# Nanobody Variants at the Surface of a DUF1934 Protein

The target is a DUF1934 family protein from Macrococcus: MNVWVTTEQKVDQNNEVKTYRNEVEGTLKQRRVPYISYTEVLDAEQVEVRVKMDIEGIRITRHGAIRMDFLFVYGTTTQNVYTTPAGRSVMDVTTTKLDYKAWDSGGRLVIHYKLSEHGADLGQFKYQLDYKEITI

The starting nanobody, numbered sequentially along its chain, is: EVQLVESGGGVVQPGGSLRLSCAASGFILANSIMYWYRQAAGIERELIASIFPSGIANYVDSVKGRFTISRDNSENTMYLQMNSLRAEDTGLYYCATNMFLGPLIEDVWGQGTLVTVSS

All structures and binding outcomes described here are predicted rather than measured.

## CDR3 and its supporting loops

Round 1 combines binder mutations S54A and N58L in CDR2 with N98T and P103L in CDR3. The original residues have no assignable contacts, because the starting design cannot be placed reliably. The variant is predicted to outperform it by far and becomes the best design so far. L103 nestles against target I60, F70, F72 and Y127, its backbone hydrogen-bonding to Y113. T98 meets target I66, A54 meets E117 and H118, and L58 grazes A86 and G87. Filling a hydrophobic pocket with leucine plausibly helps, although no mutation is isolated.

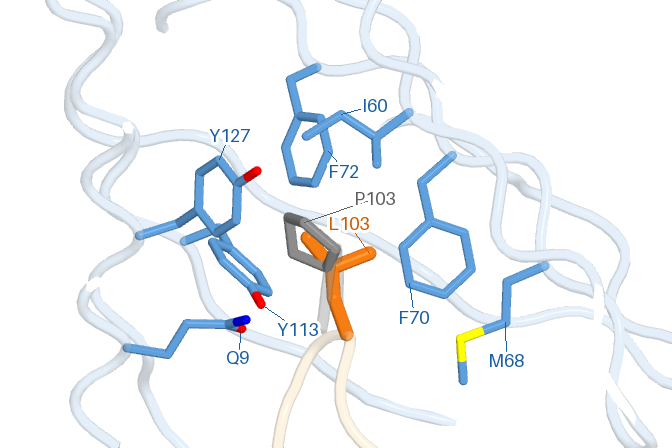
P103L, with the old side chain gray, the new one orange, and target residues including I60, F70, F72 and Y127 blue. Throughout, dashed lines are the polar contacts of just the one model drawn; the text counts only contacts that most of the models share.

In round 2 the binder is altered by L101N, replacing a CDR3 leucine that rests on target V11 and Y20. Its predicted grip is greatly loosened, and leucine stays. Asparagine hydrogen-bonds to Y20 but gives up V11, while binder F52 leaves target Y82. A polar bond apparently cannot replace the nonpolar packing here.

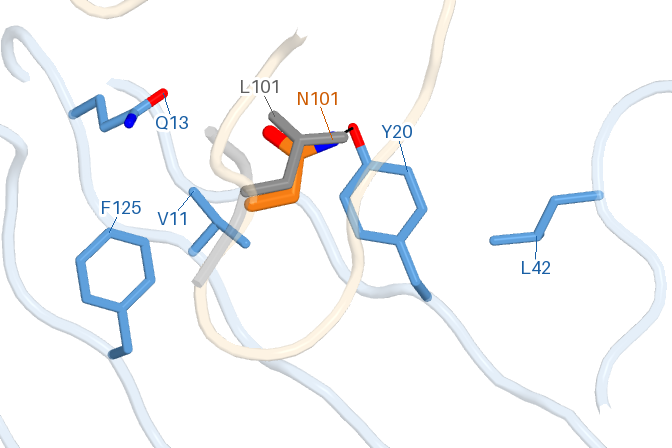
L101N beside target V11, Q13 and Y20.

Round 3 brings S32P in CDR1, the reversion A54S, and I105V in CDR3. S32 has no stable partner, A54 touches target E117 and H118, and I105 touches target R62, I66 and M68. Grafting these on improves the predicted grip, and all are carried forward. P32 remains unengaged, S54 keeps the same partners, and V105 releases M68. Among other shifts, binder F27, L29 and F100 gain target K18, Q13 and L122, respectively. The benefit may come from this resettling of the loops.

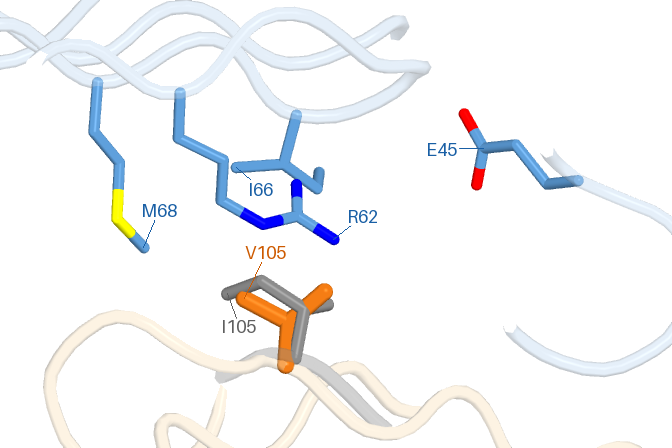
I105V beside target R62, I66 and M68.

Round 4 makes G102Q, at a CDR3 glycine that skims target Q9, M68, Y113, L115 and F125. When it is introduced, predicted binding is greatly weakened, so glycine is kept. Glutamine brushes only Q9 and M68, and binder Y35 and F52 slip off target A86. The site probably lacks room for a large side chain, or needs glycine's backbone flexibility.

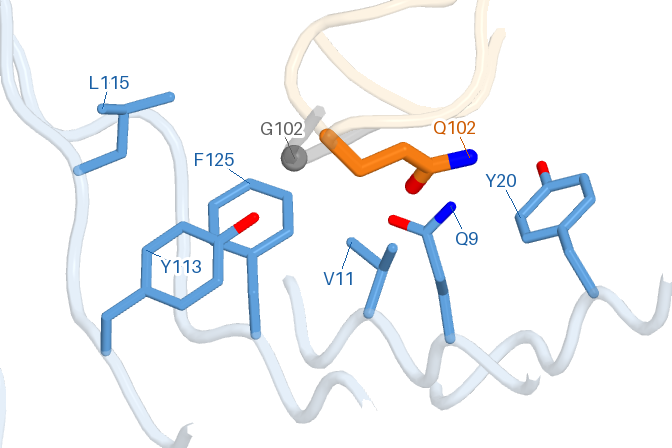
G102Q among target Q9, Y113, L115 and F125.

## The hydrophobic face of the target's strands

Round 5 assesses Y35L, F52Y and F100M, one in each CDR. Y35 contacts target A86; F52 lies across target Y82, A86, G87 and S89; and F100 sits among target M68, Y82, M91 and L122. The variant is predicted to underperform the best design so far by a wide margin and is dropped. No dependable binding arrangement emerges. Losing aromatic packing may contribute, but the mutations cannot be separated.

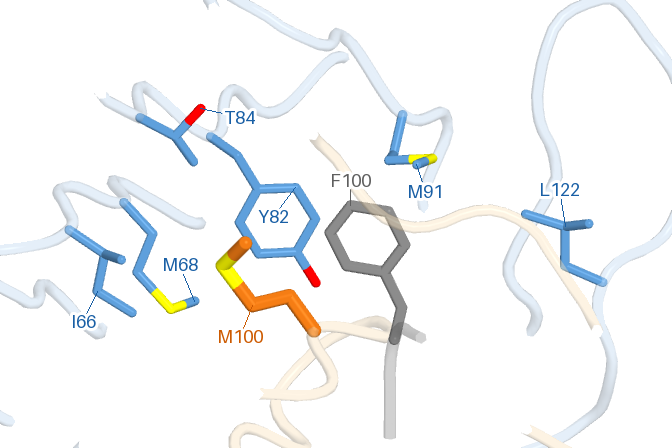
F100M with target M68, Y82, M91 and L122.

Round 6 alters the binder by A30G in CDR1, P53V in CDR2, and L104Y and V105I in CDR3. A30 makes a backbone hydrogen bond to target Q13, P53 touches target E117 and L122, L104 touches target Y20, and V105 touches target R62 and I66. The modelled grip loosens, and the set is discarded. G30 loses the Q13 bond, V53 trades L122 for A120, Y104 adds target Q9, and I105 trades R62 for M68. Binder N31 also loses its hydrogen bond to the backbone of target D121. Poorer anchoring of CDR1 is one possible cause.

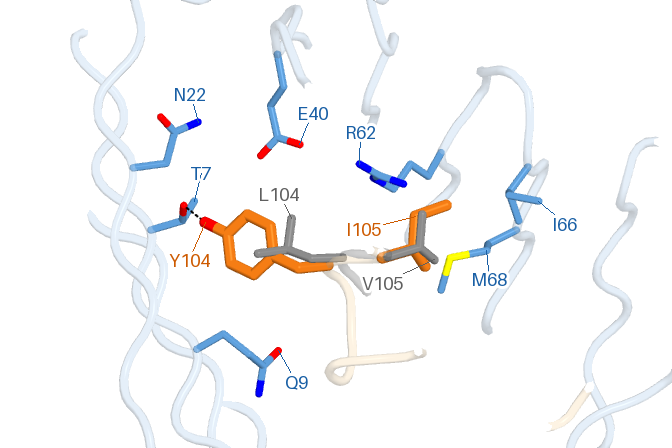
L104Y and V105I near target Q9, R62, I66 and M68.

Round 7 tests L103I in the pocket formed by target I60, F70, F72 and Y127. Grafting it on leaves the predicted grip about the same, and leucine is retained. Isoleucine loses F70 and a backbone hydrogen bond to target R62 but keeps the other partners, suggesting that the pocket tolerates a change in hydrophobic shape.

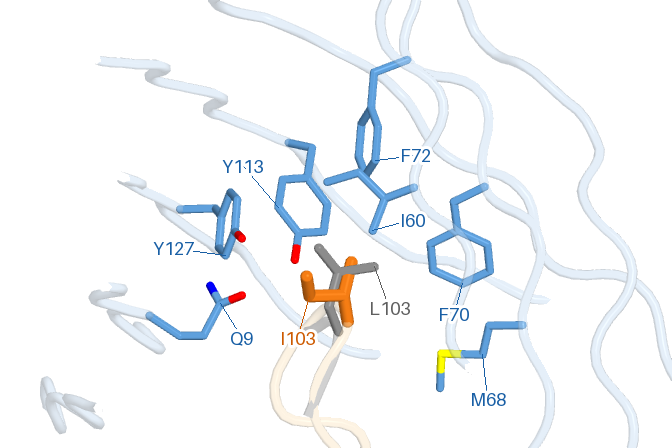
L103I among target I60, F70, F72 and Y127.

Round 8 combines I33L, F100M and V105F. I33, in CDR1, lightly contacts target Y82 and T84, F100 occupies the patch around target M68 and Y82, and V105 meets target R62 and I66. When these mutations are introduced, predicted binding is weakened, and none is kept. L33 rests on T84 and F105 adds M68. M100 retains target Y82 and M91 and gains a backbone bond to Q13, but loses M68 and L122. Flexible methionine may fill this patch less well than a ring, consistent with round 5, though neither round isolates it.

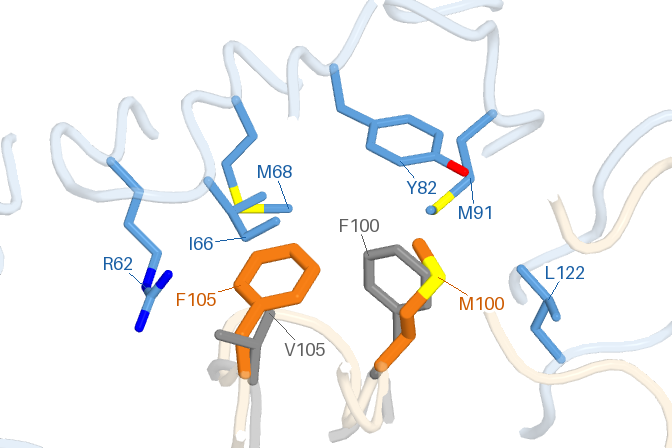
F100M and V105F with target R62, I66, M68, Y82 and M91.

Round 9 assesses Y35F, L103Y and V105I, changing the residues on target A86, in the I60 pocket, and beside target R62 and I66. The binder is predicted to fall far short of the best design so far and is set aside. F35 keeps A86, and I105 adds target M68. Y103 reaches target V49 and hydrogen-bonds to Y38, but loses F72 and the backbone bond to R62. Burying a hydroxyl may cost more than its new bond repays, although the other mutations could be responsible.

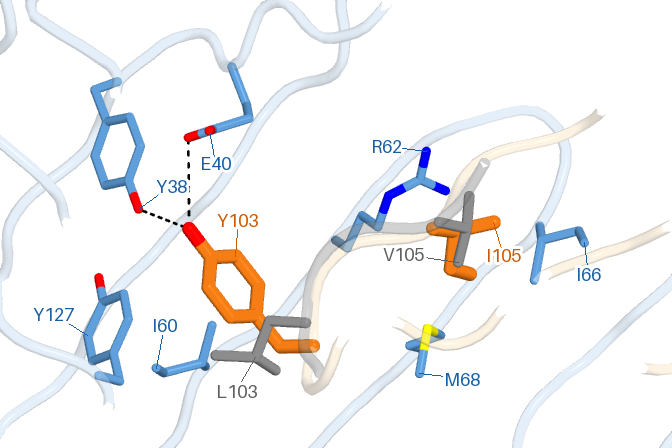
L103Y and V105I with target Y38, I60, R62 and I66.

## The target's loops and the rim of the site

In round 10 the binder is altered by S50W, at a CDR2 serine that only grazes target A86. Its computed grip is sharply loosened, so serine remains. Tryptophan presses against A86, while binder Y35 loses that contact and binder F27 and N31 lose target K18 and D121. The bulky ring seems to displace existing interactions.

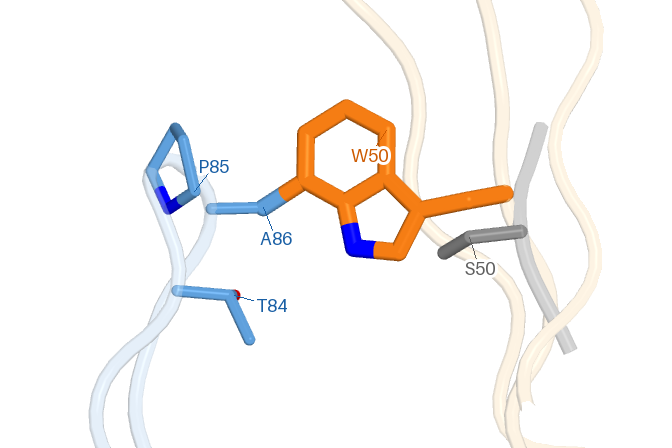
S50W beside target T84, P85 and A86.

Round 11 brings F27N, A30Y, L58M and G102F. In CDR1, F27 lies against target E16 and K18, and A30 bonds to target Q13. L58 brushes target A86, and G102 skims the target's strands. Grafting on this set greatly loosens the predicted grip, and it is rejected. The binder can no longer be positioned with confidence. Bulk at 102 is a reasonable suspect given round 4, but no contacts are available to confirm it.

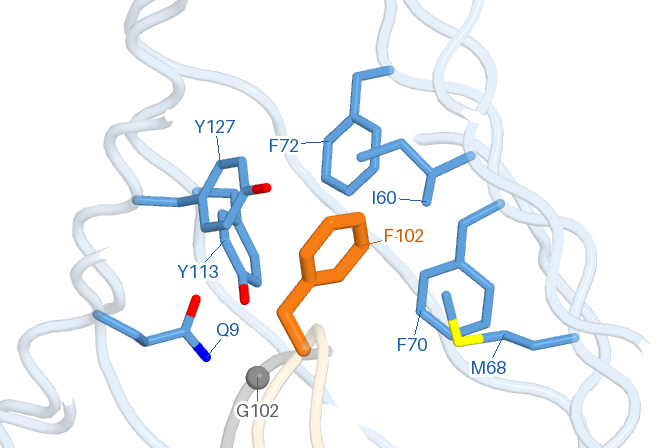
G102F with target Q9, M68, F70 and Y113.

Round 12 makes F27E, L29T, A30V and S54N. F27 contacts target E16 and K18, L29 and A30 engage target Q13, and S54 meets target E117 and H118. With these introduced, predicted binding is much weaker, and none is adopted. E27 lies near the like-charged E16, T29 scarcely reaches Q13, V30 loses the backbone bond, and N54 has no lasting partner. Charge repulsion and thinner packing may act together.

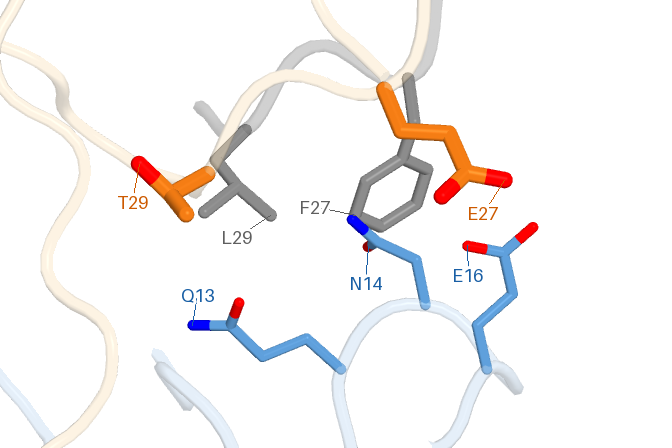
F27E and L29T near target Q13, N14 and E16, with the old binder laid onto the new pose.

## The pocket and the CDR2 flank

Round 13 assesses L103F, again replacing the leucine among target I60, F70, F72 and Y127. The binder is predicted to perform much like the best design so far, which stays in place. Phenylalanine loses F72 and the backbone bond to target R62 but keeps the one to Y113, while binder L101 gains a backbone bond to target Q9. An aromatic ring thus appears acceptable here, so ring size alone is unlikely to explain round 9.

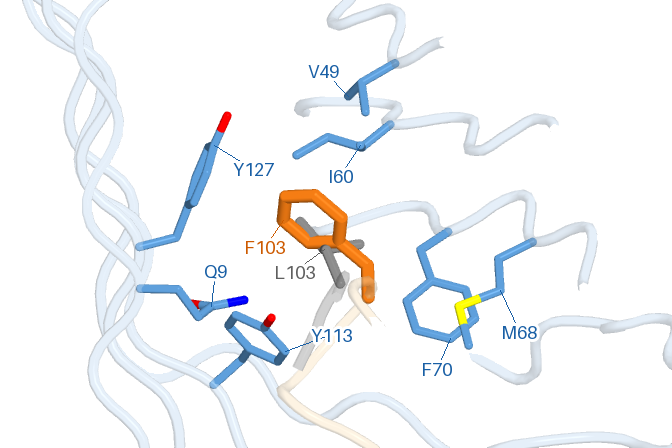
L103F among target I60, F70, Y113 and Y127.

Round 14 alters the binder by F52L, L101V, L104M and V105T. F52 covers target Y82, A86, G87 and S89, L101 touches target V11 and Y20, L104 shares Y20, and V105 meets target R62 and I66. The expected grip is far looser, and the variant is abandoned. With no reliable complex, contacts cannot explain the loss, though shrinking several hydrophobic side chains together is a plausible cause.

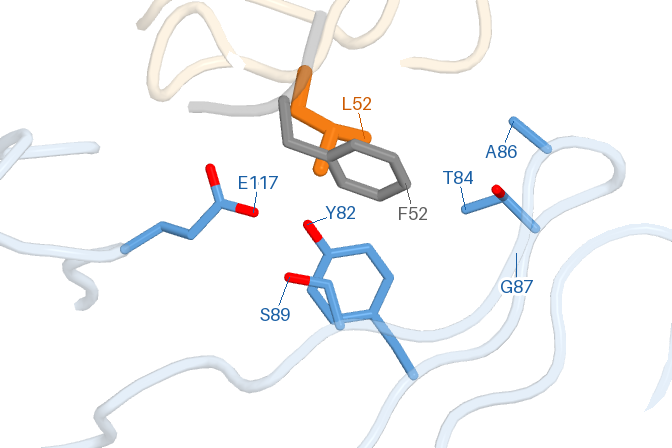
F52L with target Y82, A86, G87 and S89.

Round 15 tests P53V alone, at the CDR2 proline touching target E117 and L122. Grafting it onto the best design so far improves the predicted grip, and it is kept. Valine retains only E117, while binder P32 takes up L122, I28 gains target N14, and F100 gains target I66. Some CDR1 contacts lapse, including binder N31's bond to target D121, which therefore seems dispensable. Removing proline's constraint may let the loops settle better. The decline in round 6 probably arises from the accompanying mutations or their combination with valine.

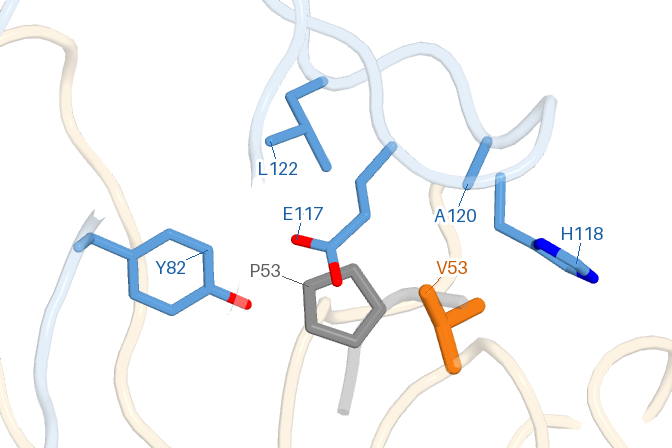
P53V beside target E117, H118, A120 and L122.

## What the target asks of a binder

The best design overall comes from round 15. It carries S32P, P53V, N58L, N98T, P103L and I105V, has a confidently modelled interface, and is predicted to bind far better than the start.

Its sequence is: EVQLVESGGGVVQPGGSLRLSCAASGFILANPIMYWYRQAAGIERELIASIFVSGIALYVDSVKGRFTISRDNSENTMYLQMNSLRAEDTGLYYCATTMFLGLLVEDVWGQGTLVTVSS

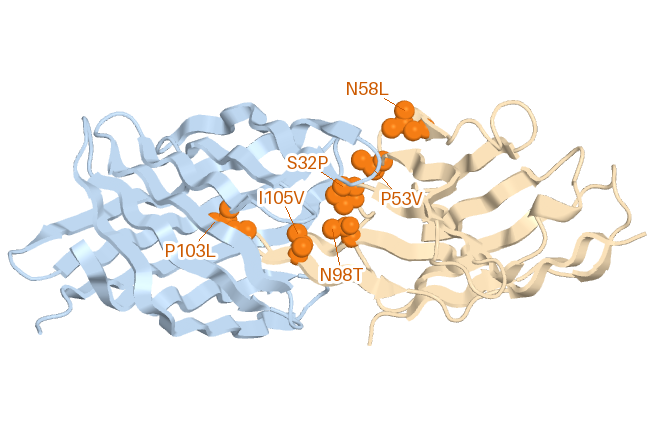
The final complex, with the target pale blue, the binder pale orange, and side chains that differ from the start as orange spheres.

The predictions favor a hydrophobic CDR3 laid across the target's strands. Binder position 103 suits leucine, isoleucine or phenylalanine in the pocket around target I60 and Y127, with its backbone bonded to Y113. Single mutations support nonpolar leucine at 101, against target V11 and Y20, and glycine at 102. Combined mutations point less firmly to phenylalanine at 100 on target M68, Y82 and M91, leucine at 104 on target Y20, and valine at 105 beside target R62 and I66.

Around this core, the predictions favor valine over proline at binder position 53 and a small residue at 50. More tentatively, they favor keeping binder Y35 and F52 against the target stretch from Y82 to S89. They discourage bulk at 50 or 102 and a polar side chain at 101, and possibly a hydroxyl-bearing ring at 103 or an acidic residue near target E16. A new hydrogen bond or a larger side chain appears to offer little when it displaces the hydrophobic packing already in place.